Biochemist: The target is a SEC-C domain-containing protein from Vibrio, possibly just one domain of it: MSLAGTPKEIDEVVMAFCNEVVAGSNPYYVNVLPDSWAKPNECFPNVARKVESEQGNIVYGWQVWVWPDIFIEAEFHAIWQSPTGEFIDITPKQCKSSNILFIPAPELKYHGTDVDNIRKSLSQNKLVDDFILLSMCRFQLLSAGTNADSRKVRVSEHELLALTQLHQMVFQMLKDEKTSNAQCLCGSGSKFKHCHKKHVQQAAKHYGVAI

The starting design is a 69-residue minibinder: DDPVIEFDRRFDSFDYDRFIVAFLIARFLNPDITVDEAERVWEARDAWRAAIDEDDWKRFLRSFGFRLR

Folding the sequences together gives this model.
């Protein structure tokens, strides 16, 4: 989580990914200048309130995140365009980045339903694929439990915990620069590929996700 | 019993994954913590970091059978 951030530059890899997300995309950097009242993880209501009070426009698109050499990710996002035409991201970030890389997608609109991130591995390490699959599984679990009107999520604590435990095992192995050939963190003495890898496969099947 | 939890779904899912993990760790450390309390700690960031350090994280993982040094 803290290892991912704004791409340092729009190199060939980043640009190729941006074009996969939006054909003919025109990505650009946007400064993060949070308003004092803006809530983290609430970009759509934040920008809606900003437009209501200060005019301007909502600009929909994708925020690009990269964990260098591991994976790249696009998250559905909204920024504010001021009445004078400046683009500003008013939503606070936990990582305290001063900017984001943004792909505008003006044909996209937020309709009250969640959209999963678009993710791509930048590595031949198969643990990265497992990490992406588990991210997709969690999105499916949360979406199945989400009431569209209230936006309340109701989920089994045990189910969410089991996915989270497995997701964090894979994350810790990636952080430690391990592969599927490394010893599983469960302490069985077996390699991950012969131990908890099967639980990733079972989860992907159960939630109907694939890369 | 299979306990159910309820919380507000957030829009920026990358940072939201970190909230889910932090909430589960906070709940492990204090089973009576509510979603609203965990969200206020999350929004306060400095207090959230103080509640989830390296040793608490390792203890959380060990409680699910992970063997860590």
């Amino acid at each position: 989580m803290s290892l991912a951030g704004t791409p340092k530059e729009i190199d060939e890899v980043v640009m190729a990914f941006c074009n996969e997300v939006v054909a003919g995309s025109n990505p650009y950097y946007v400064n993060v200048l949070p308003d004092s009242w803006a809530k983290p993880n609430e970009c759509f209501p934040n920008v809606a309130r900003k437009v209501e009070s200060e005019q301007g426009n909502i600009v929909y698109g994708w925020q690009v995140w990269v964990w260098p050499d591991i994976f790249i990710e696009a998250e559905f996002h909204a920024i504010w365009q001021s009445p004078t035409g400046e683009f500003i991201d008013i939503t606070p970030k936990q990582c305290k980045s001063s900017n984001i890389l943004f792909i505008p997608a003006p044909e996209l609109k937020y309709h009250g339903t969640d959209v999963d991130n678009i993710r791509k591995s930048l590595s031949q390490n198969k643990l990265v694929d497992d990490f992406i699959l588990l991210s997709m599984c969690r999105f499916q679990l949360l979406s199945a439990g989400t009431n569209a009107d209230s936006r309340k999520v109701r989920v089994s604590e045990h189910e969410l915990l089991a996915l989270t435990q497995l997701h964090q095992m894979v994350f810790q192995m990636l952080k430690d620069e391990k592969t599927s050939n490394a010893q599983c963190l469960c302490g069985s003495g077996s390699k991950f590929k012969h131990c908890h890898k099967k639980h990733v496969q079972q989860a992907a099947k159960h939630y109907g996700v694939a890369i | 019993d299979d306990p159910v939890i309820e919380f507000d779904r957030r829009f920026d899912s990358f940072d939201y994954d970190r909230f889910i993990v932090a909430f589960l760790i906070a709940r492990f450390l204090n089973p009576d913590i509510t979603v609203d309390e965990a969200e206020r700690v999350w929004e306060a960031r400095d207090a959230w970091r103080a509640a989830i350090d390296e040793d608490d994280w390792k203890r959380f993982l060990r409680s699910f059978g992970f063997r860590l040094r």

Where does it sit?

Structural biologist: Its short strand pairs with the target's strand from Lys152 to Ser156. The following loop lies by the target's Asn41 to Pro45, and its helices face target residues including Leu142, Leu161 and Gln168. All structures and outcomes here come from computation, not experiment.

Biochemist: The first round edits the binder's phenylalanine 7 to glutamate and arginine 67 to asparagine. What happens?

Structural biologist: It ranks lower, with no reliable placement on the target. Phe7 starts out in the binder's strand, against the target's Leu142 and Val153, while Arg67, in the tail, makes a backbone hydrogen bond with the target's Leu185. A carboxylate probably suits that greasy patch poorly, though either edit could be responsible.

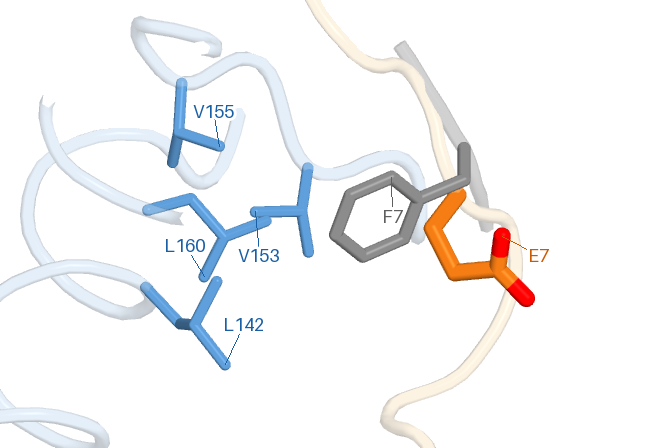
Phenylalanine 7 to glutamate near the target's Leu142, Val153 and Val155, with the old side chain gray, the new one orange and target residues blue. Throughout, dashed lines are the polar contacts of just the one model drawn; the description keeps to bonds found in a majority of the models.

Biochemist: What about aspartate 1 to phenylalanine, with phenylalanine 7 to histidine?

Structural biologist: This also ranks lower, and its position is uncertain. The binder's Asp1 only grazes the target's His158, so I suspect position 7 more. Histidine keeps a ring but is smaller and more polar than phenylalanine.

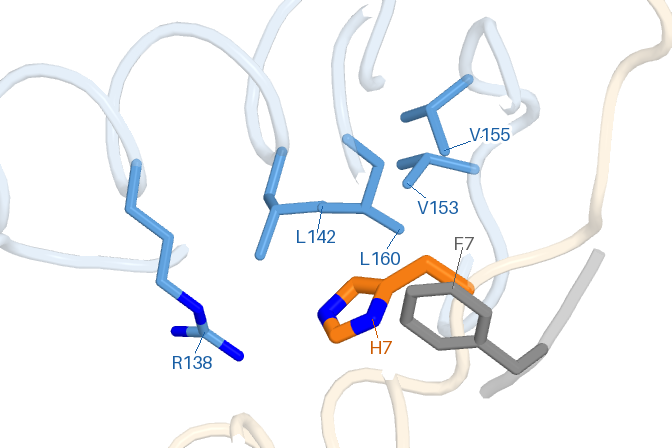
Phenylalanine 7 to histidine, with the target's Arg138, Leu142, Val153 and Val155.

Biochemist: And valine 4 to aspartate, with isoleucine 5 to arginine?

Structural biologist: Lower again, without a trustworthy docked structure. In the starting strand, Val4 rests against the target's Arg154, and Ile5 pairs with its Val155 and touches Glu157. Both are beta-branched residues that favor strands, so swapping them for charges may undermine the pairing.

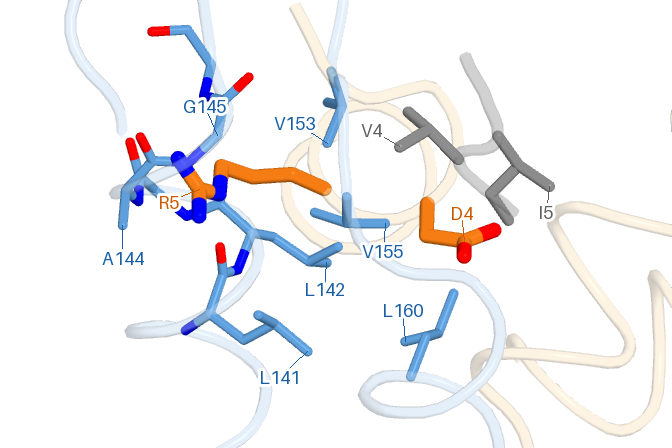
Valine 4 to aspartate and isoleucine 5 to arginine, overlaid on the earlier design's pose near the target's Leu142, Val153 and Val155.

Biochemist: Next come phenylalanine 7 to arginine, phenylalanine 11 to tryptophan and leucine 68 to phenylalanine.

Structural biologist: The design ranks lower and cannot be placed with confidence, so the start remains the current lead. The binder's Phe11 nestles among the target's Glu42, Phe44, Pro45, Tyr110 and Arg151, and its Leu68 touches the target's Leu185. Tryptophan might crowd that pocket, or the charge at position 7 might be enough alone.

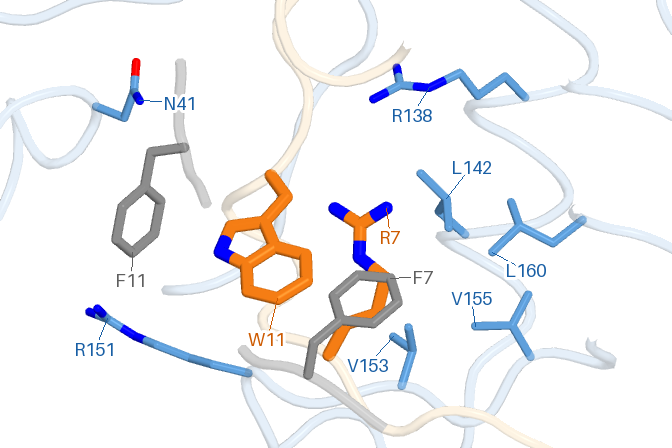
Phenylalanine 7 to arginine and phenylalanine 11 to tryptophan, with the target's Asn41, Leu142, Arg151 and Val153.

Biochemist: How does aspartate 12 to glutamate do by itself?

Structural biologist: It ranks higher and becomes the current lead. In the loop after the binder's strand, Asp12 touches the target's Asn41 and Cys43 but lies near the like charge of Glu75. Glu12 still touches the first two, and trades a hydrogen bond to Asn41's backbone for one to the target's His77 and a salt bridge with its Lys93. The extra methylene plausibly brings those partners within reach.

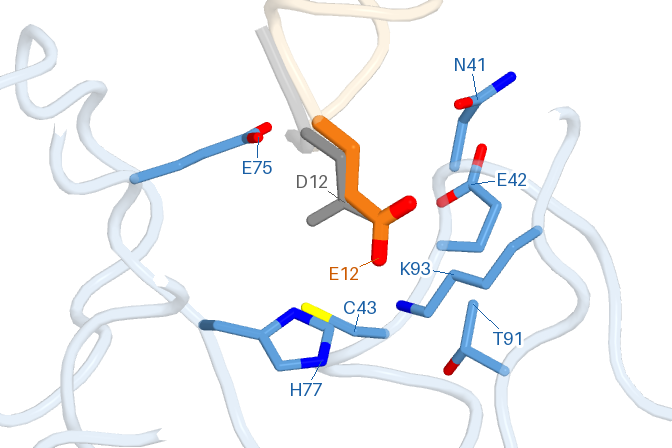
Aspartate 12 to glutamate, with the target's Asn41, Cys43, Glu75, His77 and Lys93.

Biochemist: On that background, aspartate 8 to arginine and arginine 10 to proline?

Structural biologist: That pair ranks lower. Two salt bridges go: the binder's Asp8 with the target's Lys152, and its Arg10 with the target's Glu42. Arg8 takes over Glu42, and Pro10's backbone bonds to the target's Arg151, but apparently that doesn't compensate. The binder's Ile5 and Phe7 also lose some packing.

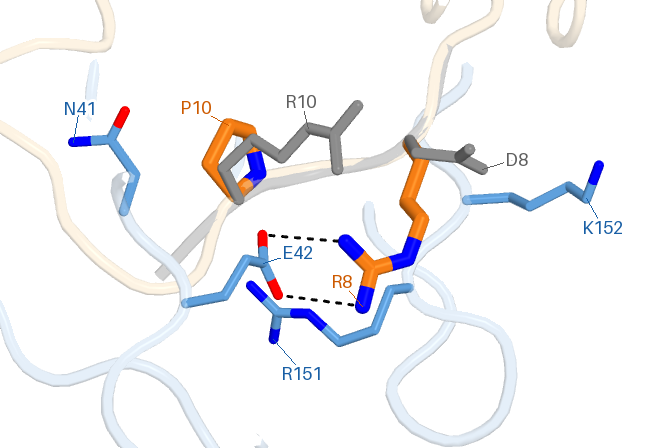
Aspartate 8 to arginine and arginine 10 to proline, with the target's Asn41, Glu42, Arg151 and Lys152.

Biochemist: What about arginine 9 to leucine, with valine 21 to threonine?

Structural biologist: This one ranks higher, and both edits enter the current lead. The binder's Arg9 has a salt bridge with the target's Asp114 and hydrogen bonds to Ser143 and Thr146, but sits near the positive Arg151. Leu9 gives up those bonds and the repulsion, keeping the backbone bond to Arg151 and fitting against Thr146 and Val153. In the binder's first helix, Thr21 retains valine's contact with the target's Gln168 and adds Thr164 and a hydrogen bond to Arg138. Either edit could supply the gain.

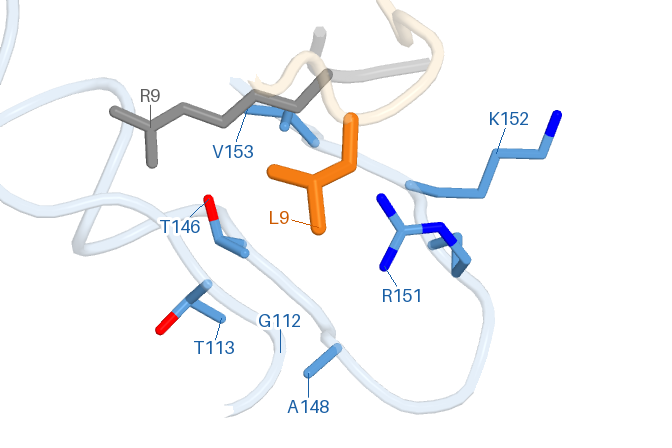
Arginine 9 to leucine, with the target's Thr146, Arg151 and Val153.

Biochemist: And isoleucine 52 to phenylalanine?

Structural biologist: It ranks lower. Neither side chain at this binder loop position keeps in touch with the target, so direct contacts don't explain it. The binder's Arg62 and Phe66 lose the target's Cys186 and Leu166, respectively, perhaps because the larger ring shifts the binder's own fold.

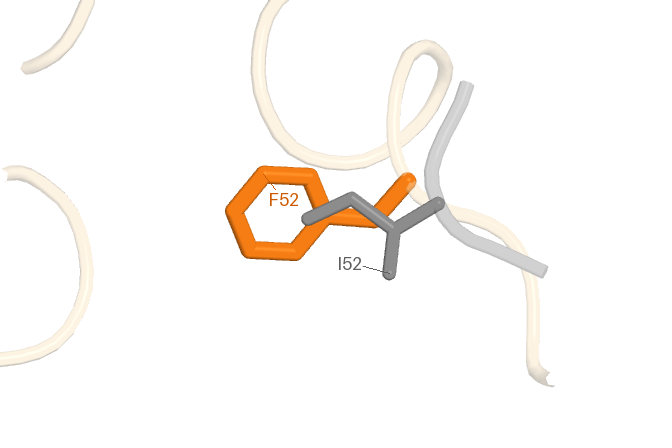
Isoleucine 52 to phenylalanine, with no target residue near enough to draw.

Biochemist: Suppose we take glutamate 12 to aspartate and phenylalanine 66 to glutamate.

Structural biologist: It ranks about level, and the current lead stays. The binder's Asp12 loses the target's Lys93 and Cys43, and Glu66, in the tail, lets go of the target's Leu166. Meanwhile the binder's Phe64 picks up Leu166, and its Leu68 reaches the target's His199. That repacking may offset the losses, and the tie suggests Glu12's advantage depends on context.

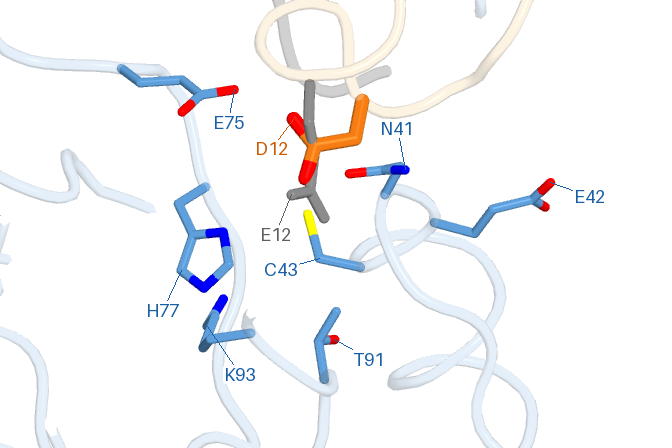
Glutamate 12 to aspartate, with the target's Asn41, Cys43, Glu75 and Lys93.

Biochemist: Then arginine 27 to histidine, with phenylalanine 66 to leucine?

Structural biologist: The result ranks lower. In the binder's first helix, Arg27's salt bridge with the target's Glu157 becomes a hydrogen bond from the shorter, mostly neutral histidine. Leu66 meets the target's Ala162 and His199 instead of Leu166. Since a design with glutamate at 66 holds level, I lean toward the lost salt bridge as the cause.

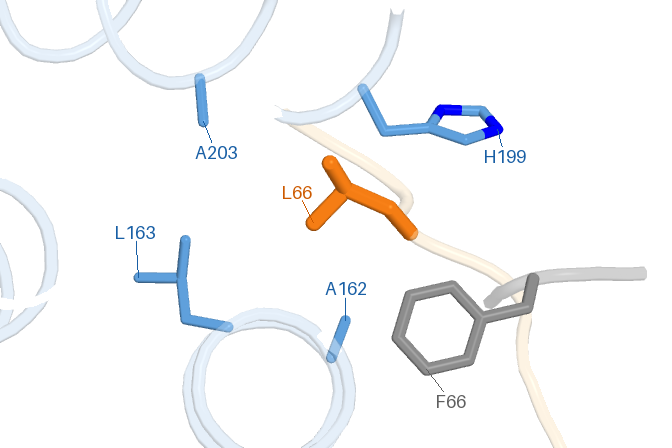
Phenylalanine 66 to leucine, with the old binder overlaid on the new pose by the target's Ala162, His199 and Ala203.

Biochemist: Now valine 4 to isoleucine, phenylalanine 14 to arginine and tyrosine 16 to arginine.

Structural biologist: Together they rank higher, and all three join the current lead. The binder's Ile4 keeps the target's Arg154 and adds Val155 while staying beta-branched. In the first helix, Arg14 still lies against the target's Trp65, though it sheds Phe14's contacts with Ala4, Glu73 and Glu75. Arg16 touches the target's Leu142, as tyrosine does. Arginine's long stem can pack while its charge may suit nearby target acids, but no edit is isolated.

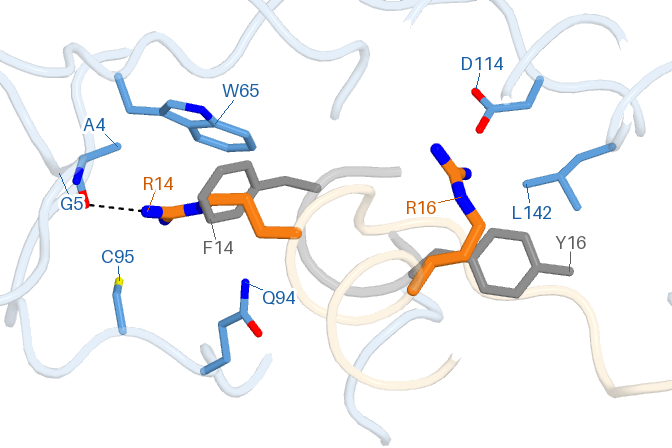
Phenylalanine 14 to arginine and tyrosine 16 to arginine, with the target's Trp65, Asp114 and Leu142.

Biochemist: What of phenylalanine 11 to tyrosine, with isoleucine 25 to phenylalanine?

Structural biologist: Higher again, so both are carried forward. The binder's Tyr11 fills the same pocket by the target's Phe44, Pro45 and Tyr110, though it loses Asn41. Position 25, in the first helix, makes no lasting target contact before or after. The binder's Leu9 gains the target's Thr113, while its Glu12 loses the Lys93 salt bridge. These contacts offer no clear explanation.

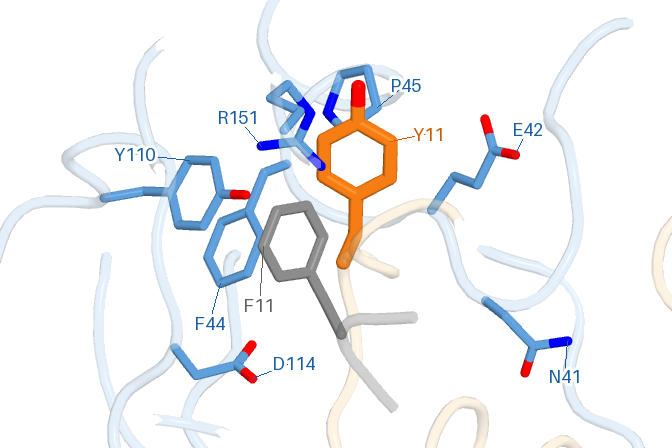
Phenylalanine 11 to tyrosine, with the target's Glu42, Phe44, Pro45, Tyr110 and Arg151.

Biochemist: How about proline 3 to lysine and phenylalanine 7 to leucine?

Structural biologist: That ranks lower. The binder's Lys3 and Leu7 preserve the backbone bonds to the target's Glu157 and Val153, but Leu7 lacks the ring's packing against Val153. The flanking salt bridges also disappear, from the binder's Glu6 and Asp8 to the target's Arg154 and Lys152. The strand seems less well seated.

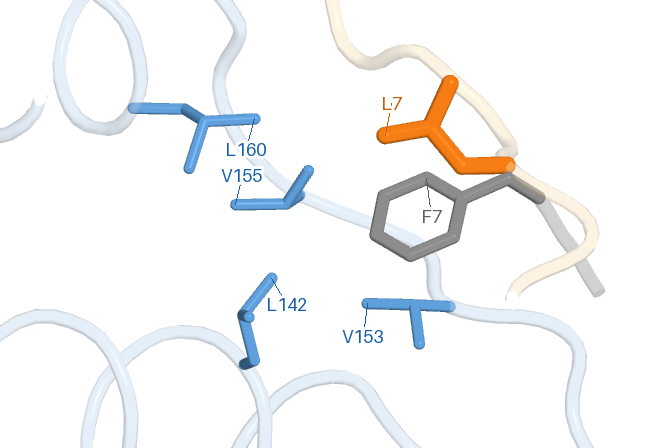
Phenylalanine 7 to leucine, with the target's Leu142, Val153, Val155 and Leu160.

Biochemist: And phenylalanine 7 to leucine with arginine 10 to proline?

Structural biologist: It too ranks lower. The binder's position 10 only brushes the target with either residue. Leu7 again lacks side-chain contact with the target's Val153, and the binder's Glu6 again loses the target's Arg154. The repetition suggests that being hydrophobic isn't enough at position 7, although proline could contribute.

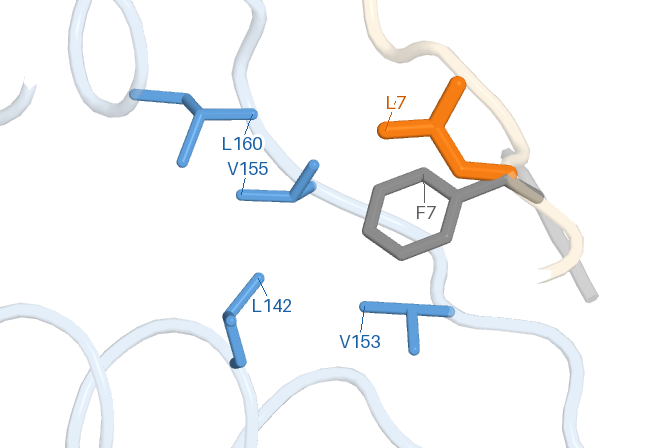
Phenylalanine 7 to leucine beside the target's Leu142, Val153, Val155 and Leu160.

Biochemist: What happens with glutamate 6 to aspartate, arginine 62 to serine and phenylalanine 64 to methionine?

Structural biologist: The design ranks far lower. The binder's Asp6 keeps the salt bridge with the target's Arg154 but loses the packing against it and Lys152. Ser62, in the binder's last helix, doesn't hold the target's Cys186 as arginine does. Just beyond, Phe64 sits among the target's Ala162, Gln165, Leu166, His196 and Head-on His199, whereas Met64 touches only Gln165 and Gln168. Losing that ring looks costly, but all three edits remove contacts.

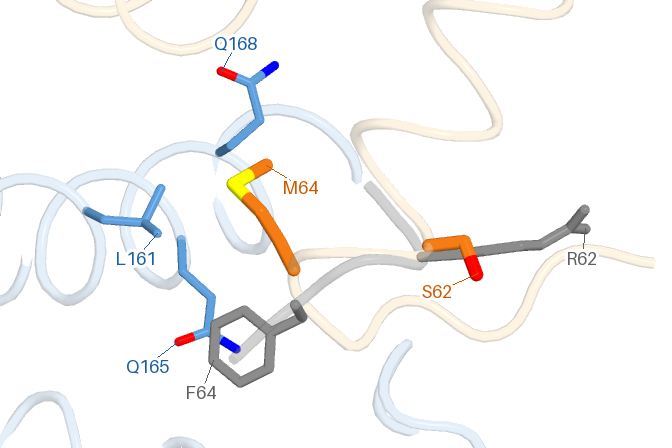
Phenylalanine 64 to methionine and arginine 62 to serine, with the old binder overlaid on the new pose by the target's Leu161, Gln165 and Gln168.

Biochemist: Which design is best overall?

Structural biologist: The one from round 12, which ranks far higher than the start and has a confidently predicted interface. It carries Ile4, Leu9, Tyr11, Glu12, Arg14, Arg16, Thr21 and Phe25: DDPIIEFDLRYESRDRDRFITAFLFARFLNPDITVDEAERVWEARDAWRAAIDEDDWKRFLRSFGFRLR

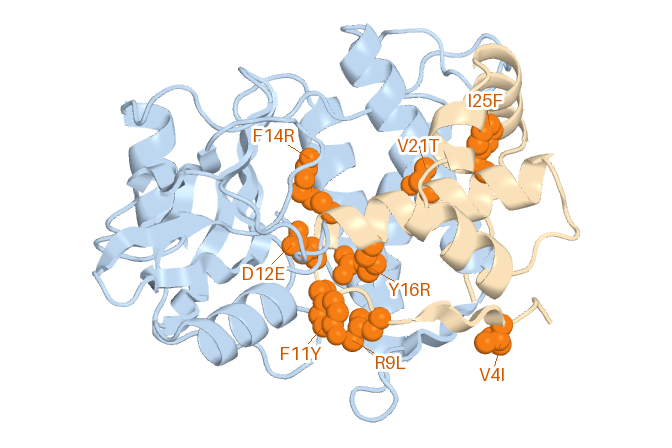
The final complex, with the target pale blue, the binder pale orange and side chains that differ from the start as orange spheres.

Biochemist: So what does this target want from a binder?

Structural biologist: The predictions favor a strand paired with the target's Val153 and Val155, with branched hydrophobic residues at binder positions 4 and 5, phenylalanine at 7, and acids at 6 and 8 facing the target's Arg154 and Lys152. The following loop does well with leucine at 9, tyrosine in the pocket at 11 and glutamate at 12.

Along the first helix, the best model pairs the binder's Arg14, Arg16, Asp17 and Arg27 with the target's Glu73, Asp114, Arg138 and Glu157, respectively. The binder's Ile20, Leu24 and Phe60 cover the patch around the target's Leu160 and Leu161, and its Phe64 sits by the target's Leu166 and His199.

The predictions argue against charges at binder positions 4 and 5, replacing Phe7 or Phe64, proline at 10, histidine at 27 and phenylalanine at 52. Only that last warning rests on a single edit; the others are inferred from combinations.